# Side-chain replacements in a nanobody against ribosomal protein uL23

The target was uL23, a protein of the large ribosomal subunit, from Chloroflexota.

Target sequence: MNPYQVVIRPIITEKSAIAAEQGQYTFLVDERANKVEIAEAVSYIFDVDVIKVRVQNRSPKFGRWGRKRVKRQSAQKKAIVTLPAGQRIEAFEGV

The site combined the target's N-terminal loop and adjoining strand with a helical face bearing both hydrophobic and acidic side chains. The binder was a 122-residue nanobody.

Starting design: QVQLVESGGGSVQAGGSLRLSCAASGSDFSFVYDGWYRQAPGKQRELVAAIWGDGFTIYADFVKGRFTISRDNAKNTVYLQMNSLKPEDTAVYYCKAVYFFGSGGRFFEAYWGQGTQVTVSS

Co-folded model of the target and the binder:
């Protein structure tokens, strides 16, 4: 059984690294995760306060095979977590 | 409830290797995060390496390819292989683990190991 982890891993790209300089950190999260759970998870992992969580869903991609629509890509859910001034997540800076 | 058992610390000459282990007892949890941290006397604790539930890893800049973090999911054990050790790596090393408990209330718990001394002599 695939366990429910809430936060799966950080998403580290050029864009997210720039956002992290402004206290905004991007994570891949479970589709079922809500903002409260995401904030709680990040707080436990990094021992930080979370003041805002913004979620972004990515619709599954579907292709055509005969007359059927076939799923070509799994849905992905991203969360952008904002920390108060003076708090940072060191783990993002070491990547 | 979970107990973390750290092992593998000790004394070694510069250039040597050590393998730290952080083993979790118990079942009925989902692995979320494990981070190895270190604290030298008079310094703040700092992240060394971390591994996430899907196997994604992060290393501090000072590691420079000398250390490798890994996890054995069957044993619920995270390892830190430390090669090419330097005197400045001397510190107490701590394991921090975060788990999600899906049965019985759906909650997170964070656990810290008691620390293991690593001493690298020149």
């Amino acid at each position: 059984m695939n366990p429910y982890q809430v936060v799966i891993r950080p998403i580290i790209t050029e864009k997210s690294a720039i956002a992290a300089e402004q206290g905004q950190y991007t994570f891949l999260v479970d589709e079922r995760a809500n903002k409260v759970e995401i904030a709680e998870a990040v707080s436990y992992i990094f021992d930080v306060d979370v003041i805002k969580v913004r979620v972004q869903n990515r619709s599954p991609k579907f292709g055509r095979w005969g007359r059927k629509r076939v799923k070509r890509q799994s849905a992905q859910k991203k969360a952008i977590v904002t920390l108060p001034a003076g708090q940072r997540i060191e783990a993002f800076e070491g990547v | 409830q979970v107990q973390l058992v750290e092992s593998g610390g000790g004394s070694v000459q510069a250039g040597g290797s050590l393998r730290l282990s952080c083993a979790a007892s118990g079942s009925d949890f989902s692995f979320v995060y494990d981070g190895w941290y270190r604290q030298a006397p008079g310094k703040q604790r700092e992240l060394v390496a971390a591994i996430w539930g899907d196997g994604f890893t992060i290393y501090a800049d000072f590691v420079k390819g000398r250390f490798t973090i890994s996890r054995d999911n069957a044993k619920n054990t995270v390892y830190l292989q430390m090669n090419s050790l330097k005197p400045e790596d001397t510190a107490v090393y701590y394991c921090k683990a975060v788990y999600f408990f899906g049965s019985g209330g759906r909650f997170f718990e964070a656990y810290w190991g008691q620390g293991t001394q690593v001493t690298v002599s020149s």

Numbering is sequential along each chain, not by an antibody scheme, and residues belong to the binder unless labelled as the target's. At the start, CDR1 lay beside target Q5 and I45, CDR2 covered the strand at target I8, R9 and P10, and CDR3 reached from target Y4 and V6 to the helix spanning target E37 to I45.

All structures and binding outcomes described here were computational predictions, and none was measured. Each trial modified the incumbent, the best design up to that point, and was ranked against it.

## Trial 1: F31->L

The CDR1 replacement F31->L left the ranking about the same, and the starting design remained the incumbent. F31 had made a backbone hydrogen bond to target Q5, whereas L31 only grazed that residue. Neither the aromatic ring nor that bond appeared essential in this setting.

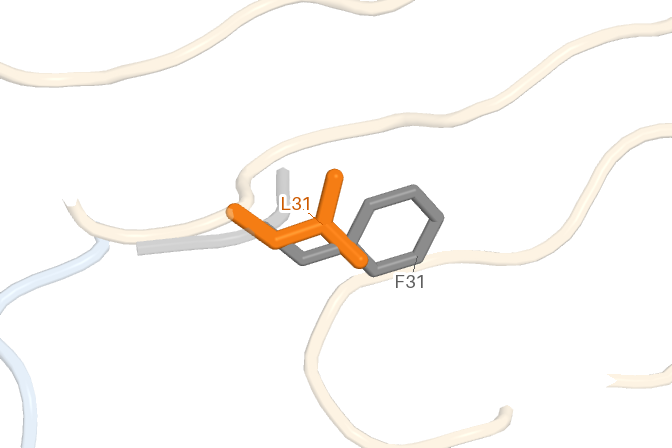
F31->L is shown with the old side chain in gray and the new in orange, with no target residue (blue in other close-ups) near enough to draw. In every panel, a dashed line is a polar contact in that particular model; the discussion ignores those that don't recur across predictions.

## Trial 2: R106->L

With R106->L in CDR3, the design ranked worse. Arginine had rested against target Y4 and formed a salt bridge with target E37. Leucine touched target E37 and E40 but offered their carboxylates no complementary charge, a likely reason for the decline. Nearby, K96 lost its hydrogen bond to the backbone of target Y44, V98 lost contact with that tyrosine, and F100 parted from target V6.

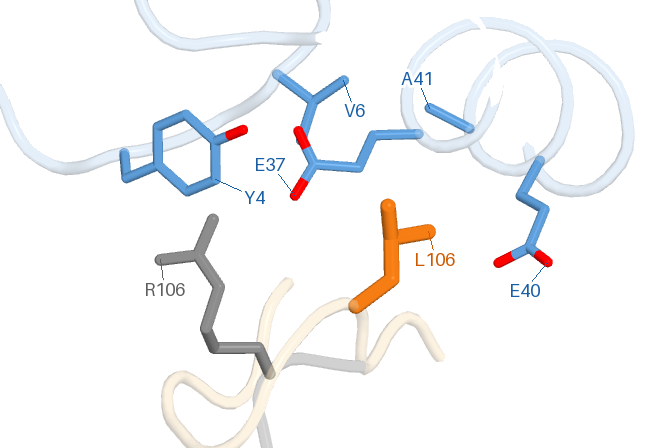
R106->L is shown with target Y4, V6, E37, E40 and A41.

## Trial 3: F56->G

F56->G, in CDR2, ranked far worse. The phenylalanine had covered target R9, P10 and I12, and without it no binding arrangement could be predicted with confidence. Glycine removes the nonpolar surface and makes a loop more flexible, and either effect could have contributed.

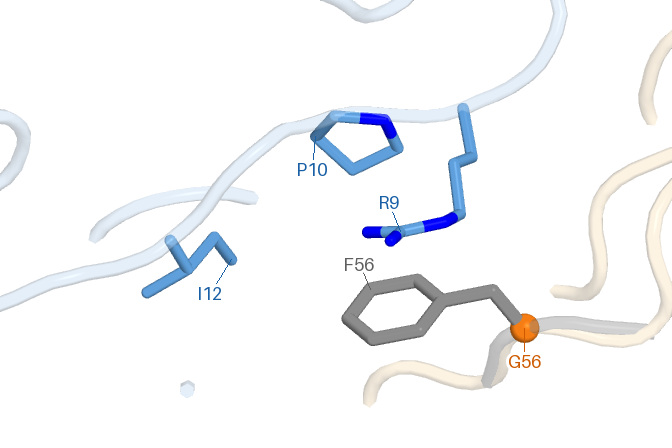
F56->G is shown beside target R9, P10 and I12, with the variant laid onto the incumbent's pose.

## Trial 4: Y33->K/F100->R

The double replacement Y33->K/F100->R also ranked far worse. Y33 had lain against target I45, and F100 against target Y4 and V6. The variant gave no reliable model of the complex. Placing positive charges on these largely nonpolar patches was plausibly costly, although the effects of the two replacements could not be separated.

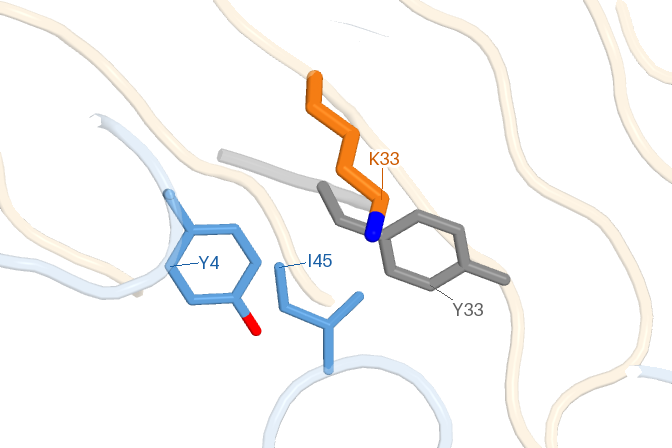
Y33->K is shown with target Y4 and I45.

## Trial 5: F56->E/F108->N

Combining F56->E/F108->N gave a far worse ranking. F56 had covered the target strand, while F108 in CDR3 had sat among target V6, E40, A41 and Y44. The variant's placement was too uncertain to assign new contacts. Both replacements exchanged a broad hydrophobic ring for a polar group, which is generally harder to bury.

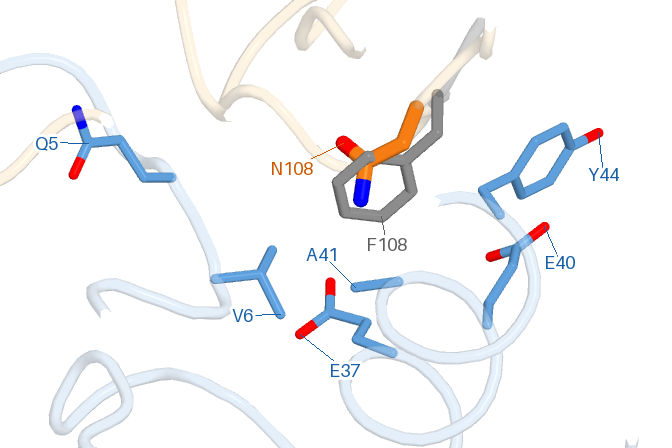
F108->N is shown among target Q5, V6, E37, E40, A41 and Y44, with the variant superimposed on the incumbent's pose.

## Trial 6: A110->W

A110->W, in CDR3, ranked far worse than the incumbent. Alanine had only brushed target Y44, so a larger residue might have extended the contact, yet no dependable pose emerged. There may have been too little room for an indole ring: a light contact need not imply an empty pocket.

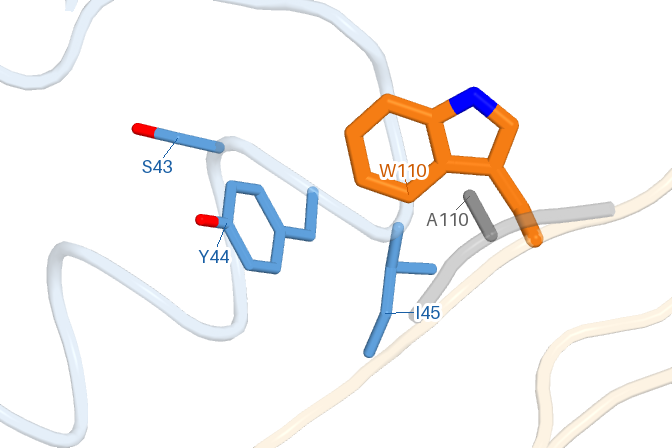
A110->W is shown near target S43, Y44 and I45.

## Trial 7: S30->K/I58->W

The ranking was far worse after S30->K/I58->W. S30 in CDR1 had been at the fringe of target P3 and Y4, and I58 in CDR2 had leaned on target A91. Both new side chains were larger, making crowding a possible cause, but without a trustworthy pose neither could be singled out.

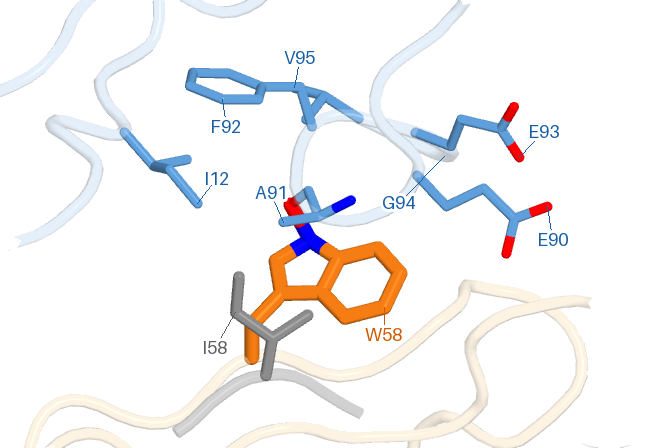
I58->W is shown with target I12 and the target segment from E90 to V95.

## Trial 8: D54->H/F108->L

D54->H/F108->L ranked worse. In CDR2, D54 had contacted target I8 and formed a salt bridge with target R9, whereas histidine kept only the former contact. L108 stayed on the helix and reached target E37, but no longer met target V6.

The backbone hydrogen bond from F31 to target Q5 also disappeared, as did the contacts of V32 with target I45 and F56 with target I12. Either replacement could have caused the decline.

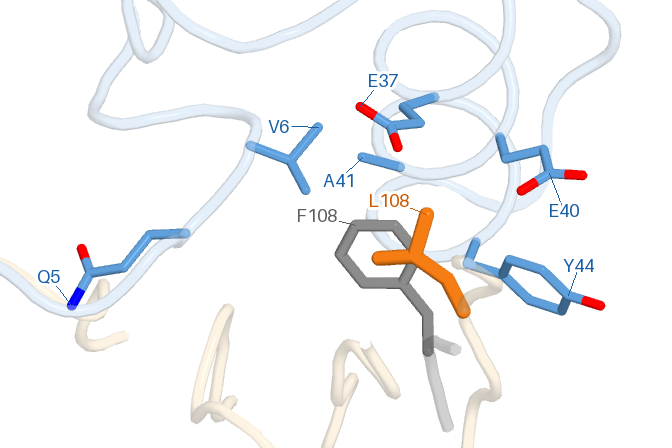
F108->L is shown with target Q5, V6, E37, E40, A41 and Y44.

## Trial 9: W52->F

The CDR2 replacement W52->F ranked better and became the incumbent. Tryptophan had contacted target R9, P10, I45 and F46, and phenylalanine retained all of these except target I45. F31 lost its backbone hydrogen bond to target Q5, and R106 its contact with target Y4. These losses did not explain the improvement, though the smaller ring may have fitted more easily between strand and helix.

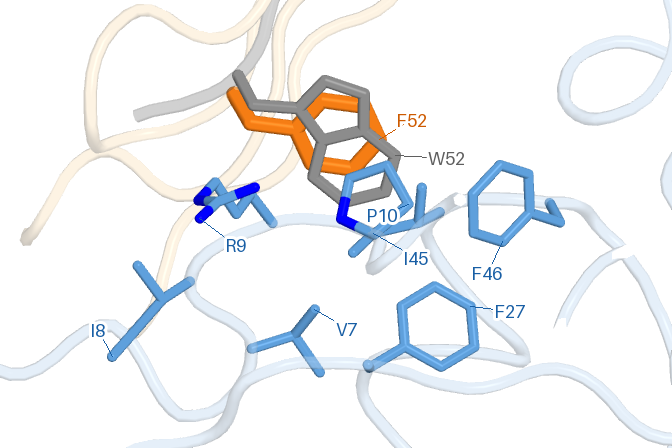
W52->F is shown among target V7, I8, R9, P10, F27, I45 and F46.

## Trial 10: F56->R

Introduced into the design carrying F52, F56->R ranked far worse. The ring had rested on target R9 and P10, and the arginine variant could not be placed confidently. Repulsion from target R9 was possible, but loss of the aromatic surface offered an explanation that also covered the glycine and glutamate variants.

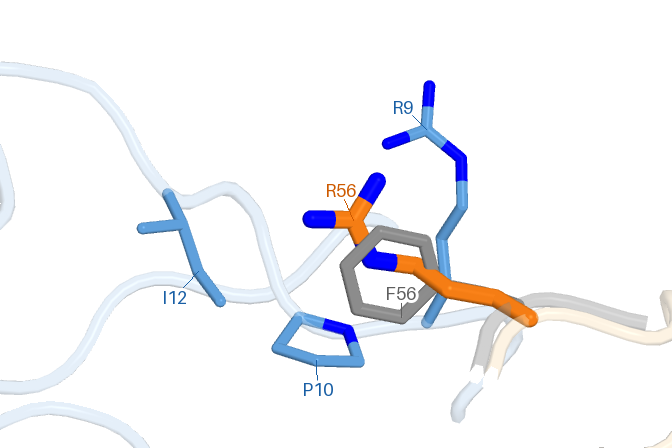
F56->R is shown beside target R9, P10 and I12.

## Trial 11: V32->N/D54->L

V32->N/D54->L ranked better, and both replacements joined F52 in the incumbent. V32 had touched target I45, whereas N32 lay against target Q5 and hydrogen-bonded to the backbone of target Y4 and V6. An amide can both donate and accept hydrogen bonds, which suits an exposed loop backbone. L54 gave up the salt bridge to target R9 and settled against target Q5 and I8.

Elsewhere, S30 gained contact with target Y4, F52 with target V7, and A110 with target Y44. F52 parted from target R9, and G53 lost a backbone hydrogen bond to target Q5. The salt bridge was evidently dispensable in this combination, but the trial could not divide the credit between the replacements.

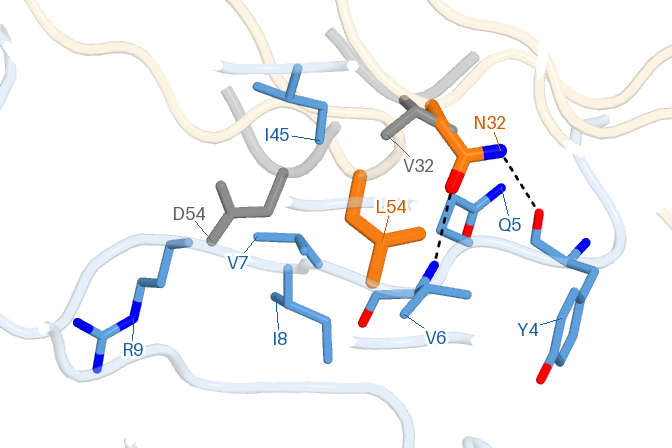
V32->N/D54->L is shown with the target stretch from Y4 to R9 and target I45.

## Trial 12: N32->L/F108->Y

The pair N32->L/F108->Y ranked worse. L32 remained against target Q5, but its side chain could not hydrogen-bond to the loop backbone. Y108 kept target E40, A41 and Y44 while losing target V6 and E37.

The contacts just gained by S30, F52 and A110 vanished, although framework L47 now met target E90 and R106 regained target Y4. The missing hydrogen bonds were a plausible cause, but the added hydroxyl at position 108 may also have mattered.

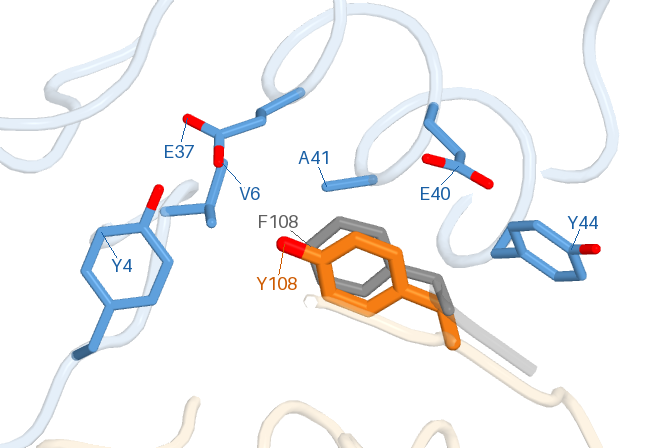
F108->Y is shown with target Y4, V6, E37, E40, A41 and Y44.

## Trial 13: L54->H

A far worse ranking followed L54->H. Histidine contacted target Q5 and I8 just as leucine had, so the contacts did not account for the drop. A polar, rigid imidazole may simply have been a poorer partner for target I8.

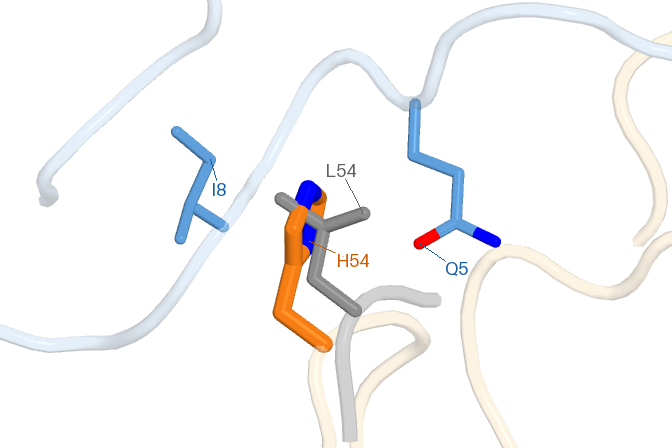
L54->H is shown against target Q5 and I8.

## Trial 14: F52->L

F52->L ranked far worse. Phenylalanine had nestled among target V7, I8, P10 and F46, whereas leucine met only target I45, and the nanobody shifted. I58 gained target F46, but S30 lost target Y4, and N32 lost both its contact with target Q5 and its hydrogen bond to target V6. Hydrophobicity alone seemed insufficient at position 52, where the flat ring probably helped set the binder's orientation.

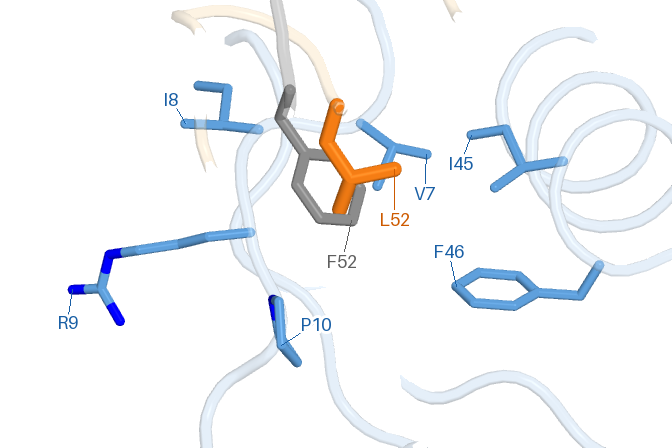
F52->L is shown among target V7, I8, R9, P10, I45 and F46.

## Trial 15: G53->R

With G53->R in CDR2, the design ranked far worse. Glycine had scarcely reached target Q5. Arginine contacted target P3 and Q5, and N32 gained a backbone hydrogen bond to the latter. However, L54 lost target Q5 and I8, and S30 lost target Y4. The long side chain appeared to win its contacts at the expense of its neighbours.

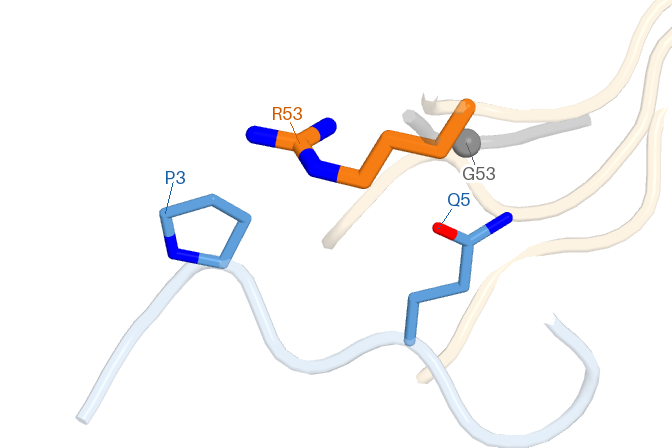
G53->R is shown with target P3 and Q5.

## Trial 16: F31->V

F31->V ranked better and was carried forward alongside N32, F52 and L54. F31 had been only marginally in touch with target Q5, whereas V31 made a backbone hydrogen bond to it, and F52 gained contact with target I45. Since valine's side chain cannot form such a bond, its effect was probably indirect. Its beta-branched shape may have favored a useful CDR1 conformation, although the neutral result with leucine came from a different background.

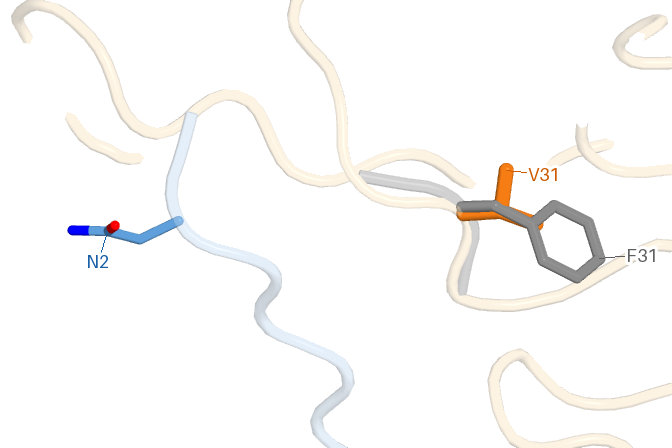
F31->V is shown near target N2.

## Trial 17: N32->V

Restoring the original residue with N32->V ranked worse. Valine returned to target I45, giving up the contact with target Q5 and the hydrogen bonds to the backbone of target Y4 and V6. S30 lost its contact and hydrogen bond with target Y4, and F52 lost target I45. This single replacement isolated the value of asparagine in the incumbent and suggested that it helped hold CDR1 against the target loop.

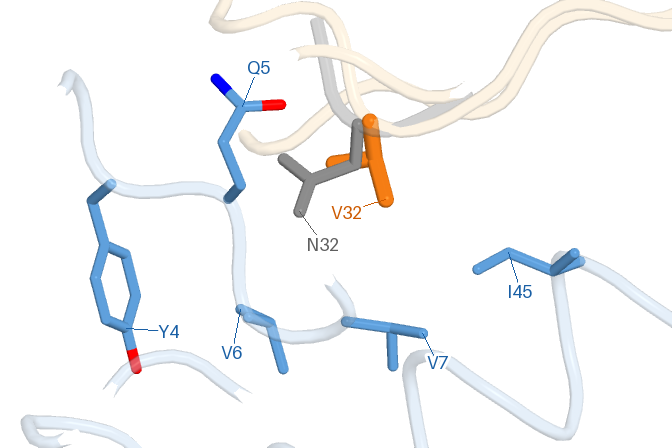
N32->V is shown with target Y4, Q5, V6, V7 and I45.

## Trial 18: S30->L/F56->W

S30->L/F56->W ranked worse and was not retained. Serine had contacted target P3 and Y4 and hydrogen-bonded to the latter's backbone, while leucine merely rested against target Y4. W56 kept target R9 but lost target P10. I58 gained target A91, and N32 lost its hydrogen bond to target Y4. Weaker polar pairing, a poorer ring fit or both could have been responsible.

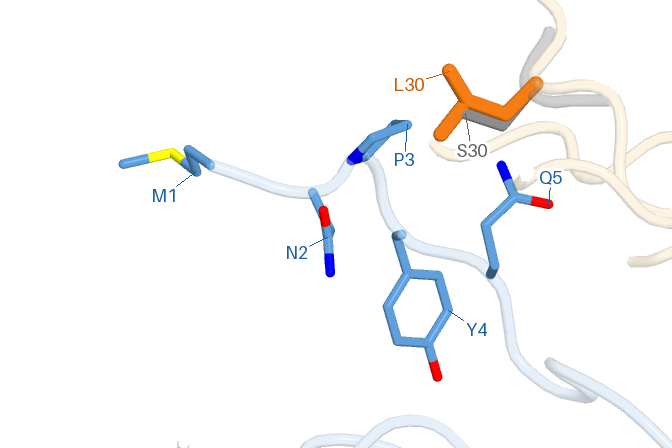
S30->L is shown beside target M1, N2, P3, Y4 and Q5.

## The resulting design: F31->V/V32->N/W52->F/D54->L

The best design overall came from trial 16. It ranked far better than the starting nanobody, and its interface was predicted with confidence.

Final sequence: QVQLVESGGGSVQAGGSLRLSCAASGSDFSVNYDGWYRQAPGKQRELVAAIFGLGFTIYADFVKGRFTISRDNAKNTVYLQMNSLKPEDTAVYYCKAVYFFGSGGRFFEAYWGQGTQVTVSS

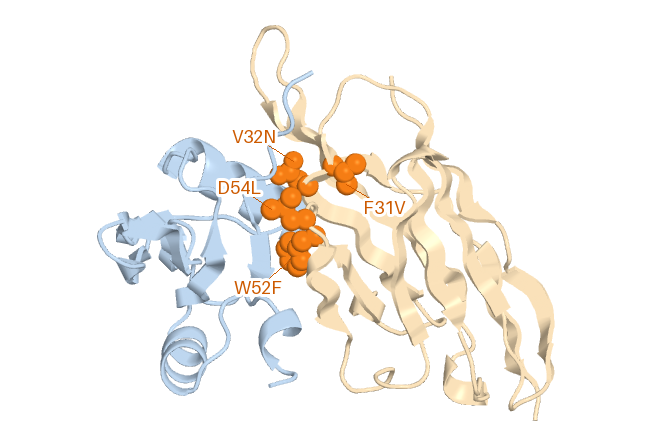
The final complex is shown with the target in pale blue, the binder in pale orange and the side chains that differ from the start as orange spheres.

## What the predictions favored

Along the target's N-terminal loop, the predictions favored compact residues and hydrogen bonds to the backbone. Asparagine at position 32 and valine at 31 each had support from a single replacement. S30 also bonded to this loop, although it was never changed alone.

Around the target strand, they favored nonpolar side chains of particular shapes: phenylalanine over tryptophan or leucine at 52, leucine over histidine at 54, and phenylalanine at 56, with glycine leaving room at 53.

On the target helix, the modelled interface paired R106 with target E37 and K96 with the backbone of target Y44 and I45. Y33, V98, F108 and A110 supplied the surrounding packing, while F100 covered target Y4. The case for the original aromatic residues at 33, 100 and 108 rested on double replacements, and positions 96 and 98 were not varied.

The predictions argued against adding bulk at 53 or 110, removing the charge at 106, putting a hydrophobic residue at 32, or exchanging interface rings for charged or very small residues. Throughout, they appeared to reward side chains that suited their own patch of the target while preserving the fit of the neighbouring loops.